Biochemist: The target is the CxC2-like cysteine cluster KDZ transposase-associated domain-containing protein from Pleurotus eryngii: MGVYRCPQCLNECLFCQGCTVEHHEASPFHVVKKWNFQFFNQCSLQSLGLSIQLGHPLGVPCPNPTWAYEKGFTIITSHGIILTILHFCDCGLATLCPAQLLQGHLFPATTIDPHTAATFKVLWLFQLLTFGSKVSGFEFYTTLVCLTDNLGEPTPVSLYHN

The starting design is an 83-residue minibinder: QKYVKVKIIIEIGSEEFELPFLARDDDDDDDEDEVERQIKPLKERLKRGFDNVSVSYTAEEEVEVGSAGSGHNFISFLLFLLN

Folding the sequences together gives this model.
């Protein structure tokens, strides 16, 4: 039964859970909405079962996946601050985990045991914004938090305090 | 204020990654490369995580910012997130 809609996709039709996840394998940072028979509530693709696999082409299963962080891996994006299920590849000749993030255009916040990364796009967006404005990293991060909250889901702030 | 658009080239093993970056262009006649000084924290962070990392850059064009730009860049944003 189709109860999910993505406001960030060109096509805002209602889809089932499985179709919604399948349609977002290449755009995992979208935030979707679920119809509860009265109104739409925000829900995350992660809560619907979407996971991101690094070290392999899109759609190619990894024979030896390893969780990046068991509580969920946080990705800072131009869509907001998104909690994801992220897996590294731990196959024989696999590159180190931070290199797998870079291959996915995700810049790790730390180089040792990262729990958070920023997309290359959001980093470039920040730099362009500061070209003509006095925005600070704090103000930009707060903006992304507000963007996430306007999508109806509170953002964990643990990065900011660590 | 003067900026230089650079392309940061990060090599890890046989992999290469490119990051666009706006570097402040200081007119000092020091012996130091001003762009190199600005990317040094990125180099040091990457070297902590990788054994075979090389970080270089190529200058692309000079840019003037005529007004109140803060001069922050994504390296400063990454450092903010870590601390």

Where do they meet?

Structural biologist: The binder's second strand, both helices and a long loop cover a largely hydrophobic surface, including target Phe107, Phe120, Leu123, Phe126, Phe131 and Tyr141. All the structures here are models, so every effect on binding is a prediction.

Biochemist: Does Leu82→Met weaken or strengthen the binder's grip?

Structural biologist: Neither; the predicted grip is essentially unchanged. Leu82, on the second helix, rests against target Ala109 and Thr110, while methionine only grazes Ala109. That packing seems to matter little, and the starting design stays the running best.

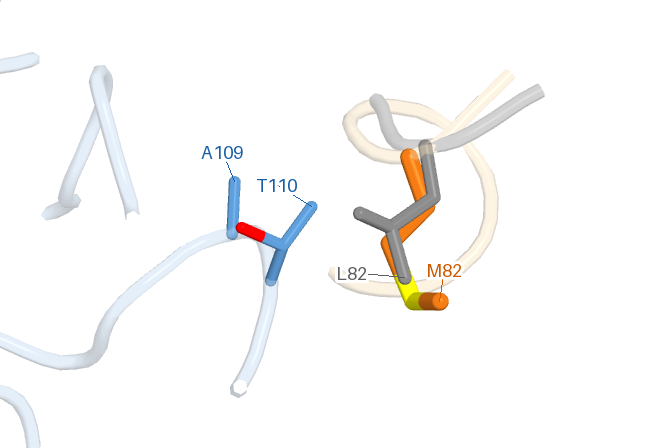
Leu82→Met beside target Ala109 and Thr110, with the old side chain gray, the new one orange and target residues blue. Throughout, dashed lines are the polar contacts of just the one model drawn; the discussion ignores those that don't recur across predictions.

Biochemist: Is Glu15→Gly/Phe80→Tyr predicted to bind less well than the running best?

Structural biologist: No, comparable binding is expected, though the pose is uncertain. Binder Glu15 brushes target Gln103, and binder Phe80 lies against Gly137, Phe138 and Tyr141. I can't say where their replacements sit, and neither is kept.

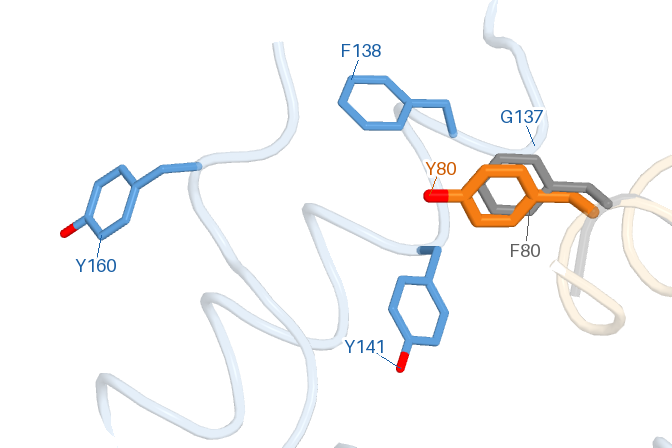
Phe80→Tyr with target Gly137, Phe138 and Tyr141.

Biochemist: Would the Leu22→Glu/Val65→Ala variant lose grip?

Structural biologist: Yes, its modelled grip loosens. Both original residues cover target Phe131, and Leu22, on the second strand, also meets Gln127. No reliable pose emerges, but adding charge and trimming a side chain could each spoil the packing around that ring.

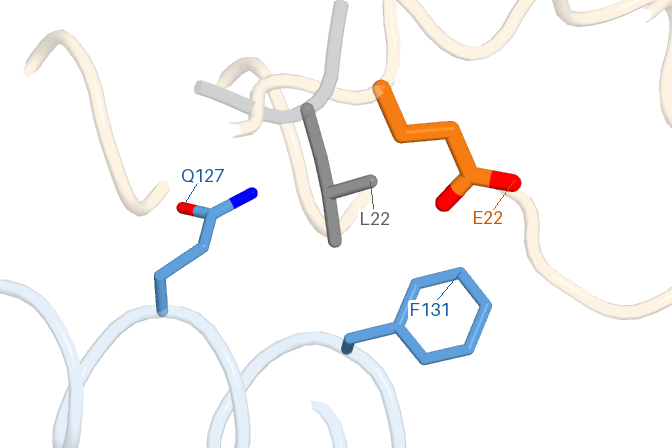
Leu22→Glu with target Gln127 and Phe131.

Biochemist: How does Ala68→Val/Leu78→Val compare with the running best?

Structural biologist: Its predicted affinity falls short. Ala68, in the binder's loop, skims target Ser133 and Lys134; Leu78, on the second helix, contacts Phe107 and Leu123. Valine is shorter than leucine and less suited to helices, but with two edits and an unsettled pose, the cause stays open.

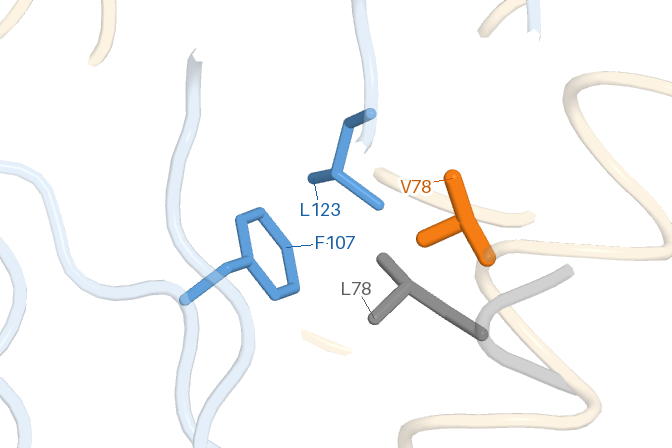
Leu78→Val with target Phe107 and Leu123.

Biochemist: How should Leu19→Glu/Val65→Ile be ranked?

Structural biologist: Below the running best in predicted binding, with no dependable pose. Binder Val65 meets target Phe131, and isoleucine is a modest change. I suspect position 19 more: its leucine sits against target Phe107 and Phe120, where burying a carboxylate would be costly.

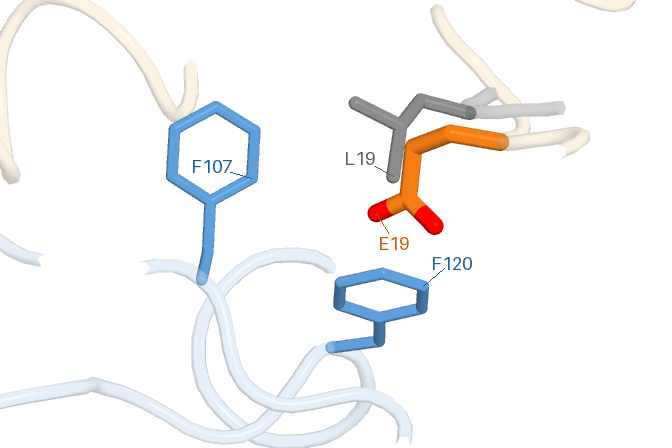
Leu19→Glu with target Phe107 and Phe120.

Biochemist: What would you expect from Tyr3→Val/Phe74→Ile?

Structural biologist: Stronger binding is expected, and this becomes the running best. On the first strand, Tyr3 has no consistent target contact, whereas valine reaches target Phe131. On the second helix, isoleucine keeps Phe74's contact with target Leu123 and adds Gln127. Binder Arg24 also meets Phe131, although binder Ser70 and Leu78 give up some contacts. The smaller side chains may let the surfaces settle together, but either edit could be responsible.

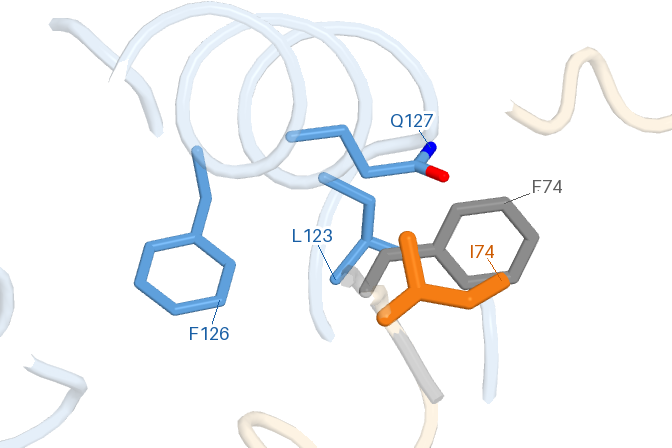
Phe74→Ile with target Leu123, Phe126 and Gln127.

Biochemist: Does Glu15→Trp strengthen or weaken the grip?

Structural biologist: It weakens it, by prediction. Binder Glu15 now lies against target Thr95, and tryptophan touches both Thr95 and Gln103. However, binder Phe17 loses target Ala99, and Gly71 loses its backbone hydrogen bond to target Thr130. A bulky ring at this polar spot may shift the binder.

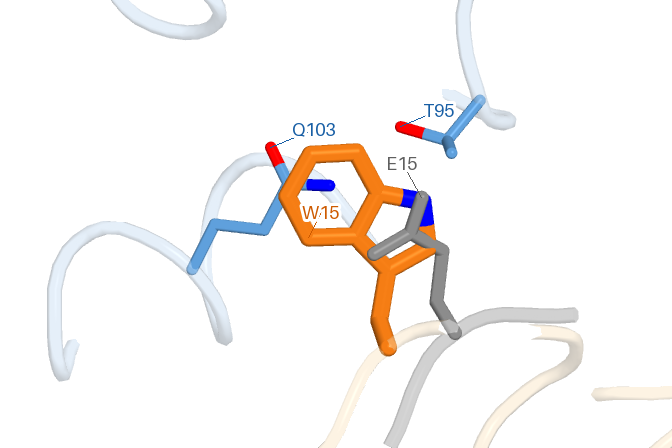
Glu15→Trp with target Thr95 and Gln103.

Biochemist: Is poorer binding expected from Phe77→Val?

Structural biologist: Yes, weaker binding is predicted. From the second helix, Phe77 reaches target Ile76, Leu123, Phe126, Gly137 and Phe140. Valine retains only Leu123 and Phe126, probably leaving this hydrophobic pocket underfilled even though neighbouring leucines gain contacts.

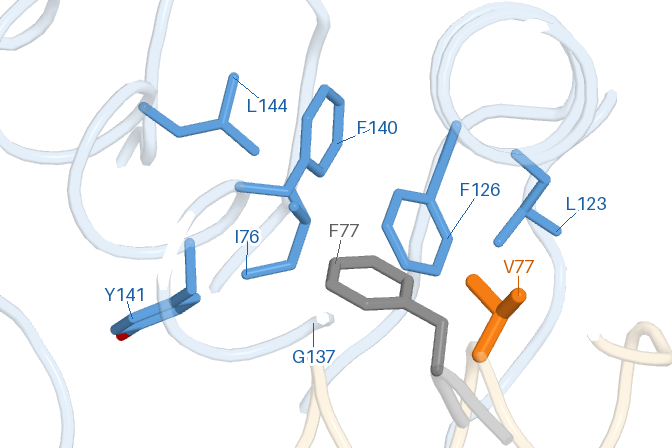
Phe77→Val with target Ile76, Leu123, Phe126, Gly137 and Phe140.

Biochemist: Would Gly66→Ile/Phe77→Met lose grip?

Structural biologist: Yes, the computed grip loosens. Methionine holds target Leu123, Phe126 and Phe140 but misses Ile76 and Gly137, again suggesting that the ring fits better. The loop edit may contribute: Gly66 grazes target Phe131 and Gly132, while isoleucine finds no lasting contact.

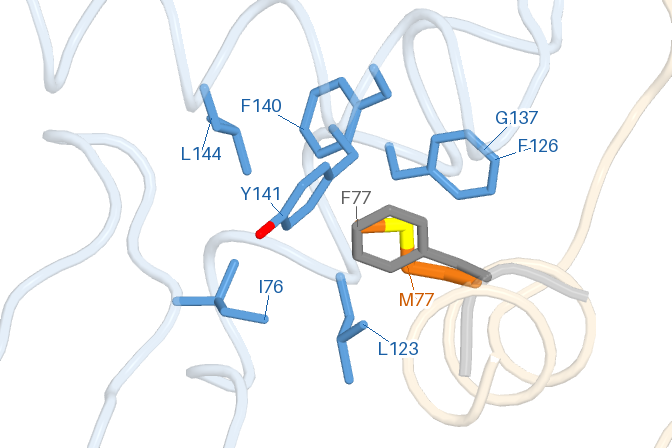
Phe77→Met with target Ile76, Leu123, Phe126, Gly137 and Phe140.

Biochemist: How does Val65→Leu compare in affinity?

Structural biologist: It closely matches the running best in the predictions and is not kept. Either side chain rests on target Phe131 from the binder's loop, so the extra carbon appears to add little.

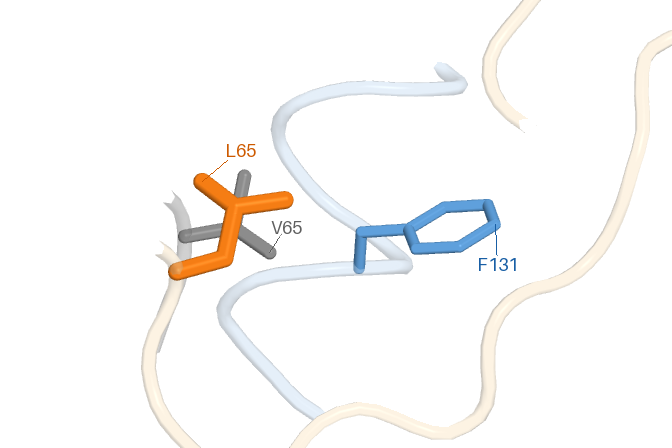
Val65→Leu with target Phe131.

Biochemist: Where does Glu15→Asp/Leu42→Asn rank?

Structural biologist: Below the running best in modelled binding, and its placement is unclear. Aspartate shortens the side chain that reaches target Thr95, while asparagine puts a polar amide where Leu42, on the first helix, covers target Phe107. Either could hurt.

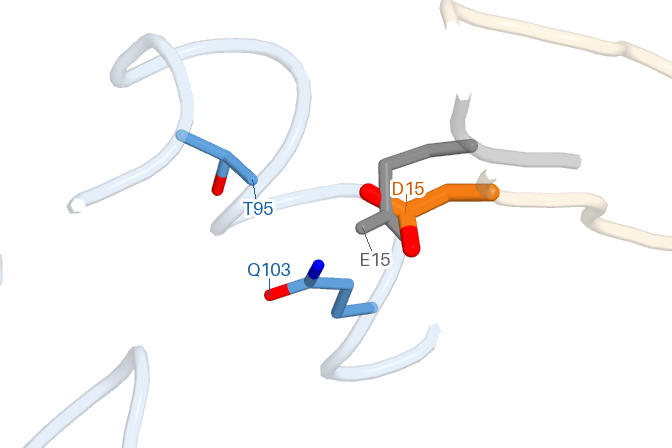
Glu15→Asp with target Thr95 and Gln103.

Biochemist: What should I expect from Phe21→Tyr?

Structural biologist: The prediction is weaker binding. Phe21, on the second strand, only brushes target Trp124 and Gln127, and tyrosine sits more fully on Gln127. Yet binder Gly71 loses its hydrogen bond to target Thr130, and binder Phe77 leaves target Ile76. The local contacts don't explain how one hydroxyl does that.

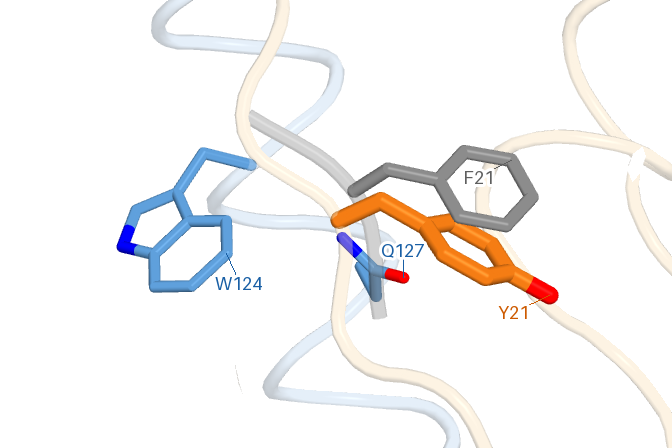
Phe21→Tyr with target Trp124 and Gln127.

Biochemist: Does Leu19→Met weaken or strengthen the grip?

Structural biologist: It strengthens the predicted grip and joins the running best. Methionine contacts target Phe107 and Phe120, just as leucine does. The gains lie elsewhere: binder Glu15 hydrogen-bonds to target Thr95, Leu46 meets target Phe107, and Phe50 meets target Ala99. Unlike the earlier glutamate, methionine keeps this spot nonpolar, and its flexibility may help the neighbours seat themselves.

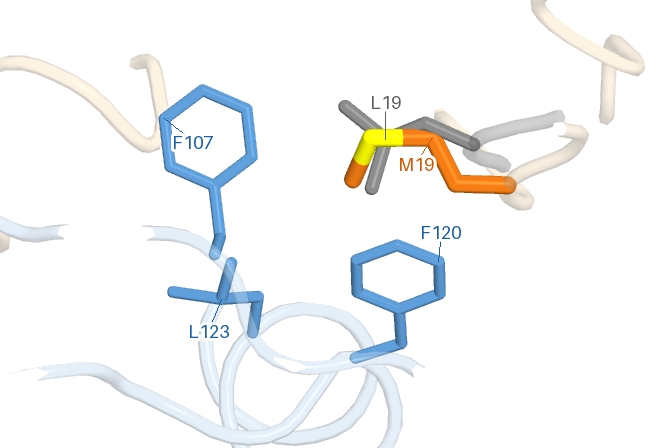
Leu19→Met with target Phe107, Phe120 and Leu123.

Biochemist: Would Arg45→Phe/Leu81→Ile be expected to bind less well?

Structural biologist: No, better binding is predicted, and both edits carry forward. Arg45, on the first helix, hydrogen-bonds to the backbone of target Ala109; phenylalanine instead spreads across Phe107, Ala109, Thr110 and Thr111. Isoleucine keeps Leu81's contacts with target Ile76 and Tyr141 but drops Ala109. In the binder's loop, Ser70 loses hydrogen bonds while Gly69 gains one to target Phe131. The ring's broad coverage is a plausible cause, though the edits aren't separated.

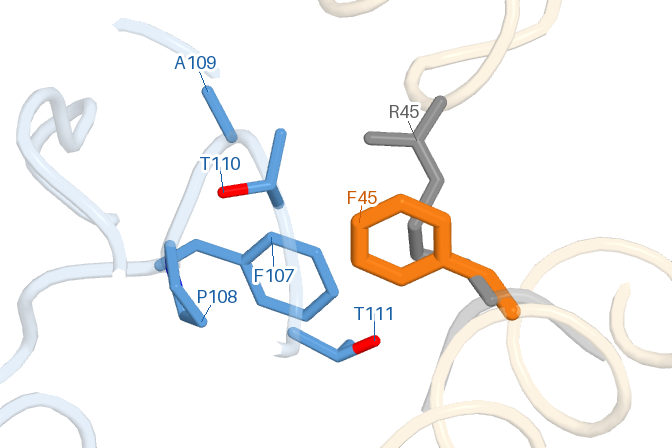
Arg45→Phe with target Phe107, Ala109, Thr110 and Thr111.

Biochemist: Would Ser14→Gly/His72→Pro lose grip?

Structural biologist: Yes, its grip is predicted to loosen. Binder position 14 has no stable target contact either way. His72, in the long loop, lies on target Phe126 and Thr130 and hydrogen-bonds to Thr130 through its backbone. Proline adds contacts with Gln127 and Phe131 but loses that bond, perhaps because it has no backbone NH and restricts the loop.

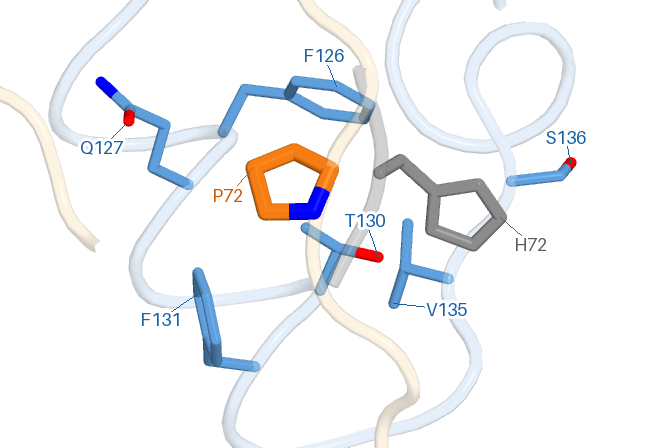
His72→Pro with target Phe126, Gln127, Thr130 and Phe131.

Biochemist: And how does His72→Pro/Ile75→Val compare?

Structural biologist: It falls short in predicted affinity. Proline touches only target Phe131 here, and valine loses the hold that binder Ile75 has on target Phe107. Both proline variants forfeit the Thr130 bond, which casts suspicion on proline, although each carries another edit.

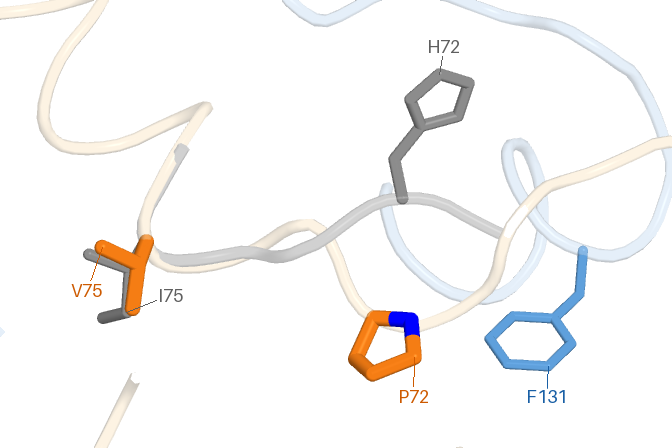
His72→Pro/Ile75→Val near target Phe131, with the old binder laid onto the new pose.

Biochemist: Which design is best overall?

Structural biologist: The one carrying Tyr3→Val/Leu19→Met/Arg45→Phe/Phe74→Ile/Leu81→Ile. It is predicted to bind far better than the starting design, with a confidently modelled interface.

Its sequence is: QKVVKVKIIIEIGSEEFEMPFLARDDDDDDDEDEVERQIKPLKEFLKRGFDNVSVSYTAEEEVEVGSAGSGHNIISFLLFILN

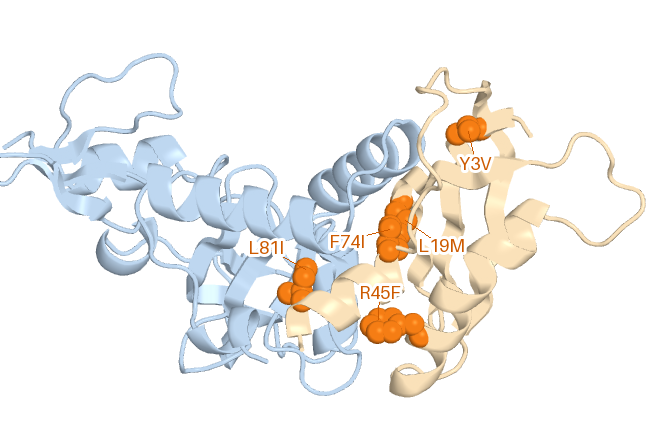
The final complex, with the target pale blue, the binder pale orange and side chains that differ from the start as orange spheres.

Biochemist: What does this target want from a binder?

Structural biologist: The predictions favor well-fitted hydrophobic side chains around its aromatic residues. Target Phe107 gathers binder Met19, Leu42, Phe45, Leu46, Ile75 and Leu78, with flexible methionine preferred over leucine at 19. The pocket formed by target Leu123, Phe126 and Phe140 favors phenylalanine at binder position 77, flanked by aliphatic residues at 74 and 81. Target Phe131 takes nonpolar packing from binder Val3 and Leu22. Polar support comes from binder Glu15 at target Thr95, and from loop backbone bonds to target Thr130 and Phe131.

The predictions argue against shrinking Phe77, or placing tryptophan at 15 or tyrosine at 21. Less firmly, since these edits come in pairs, they discourage polar or charged residues at 19, 22 and 42, shorter side chains at 75 and 78, and proline at 72.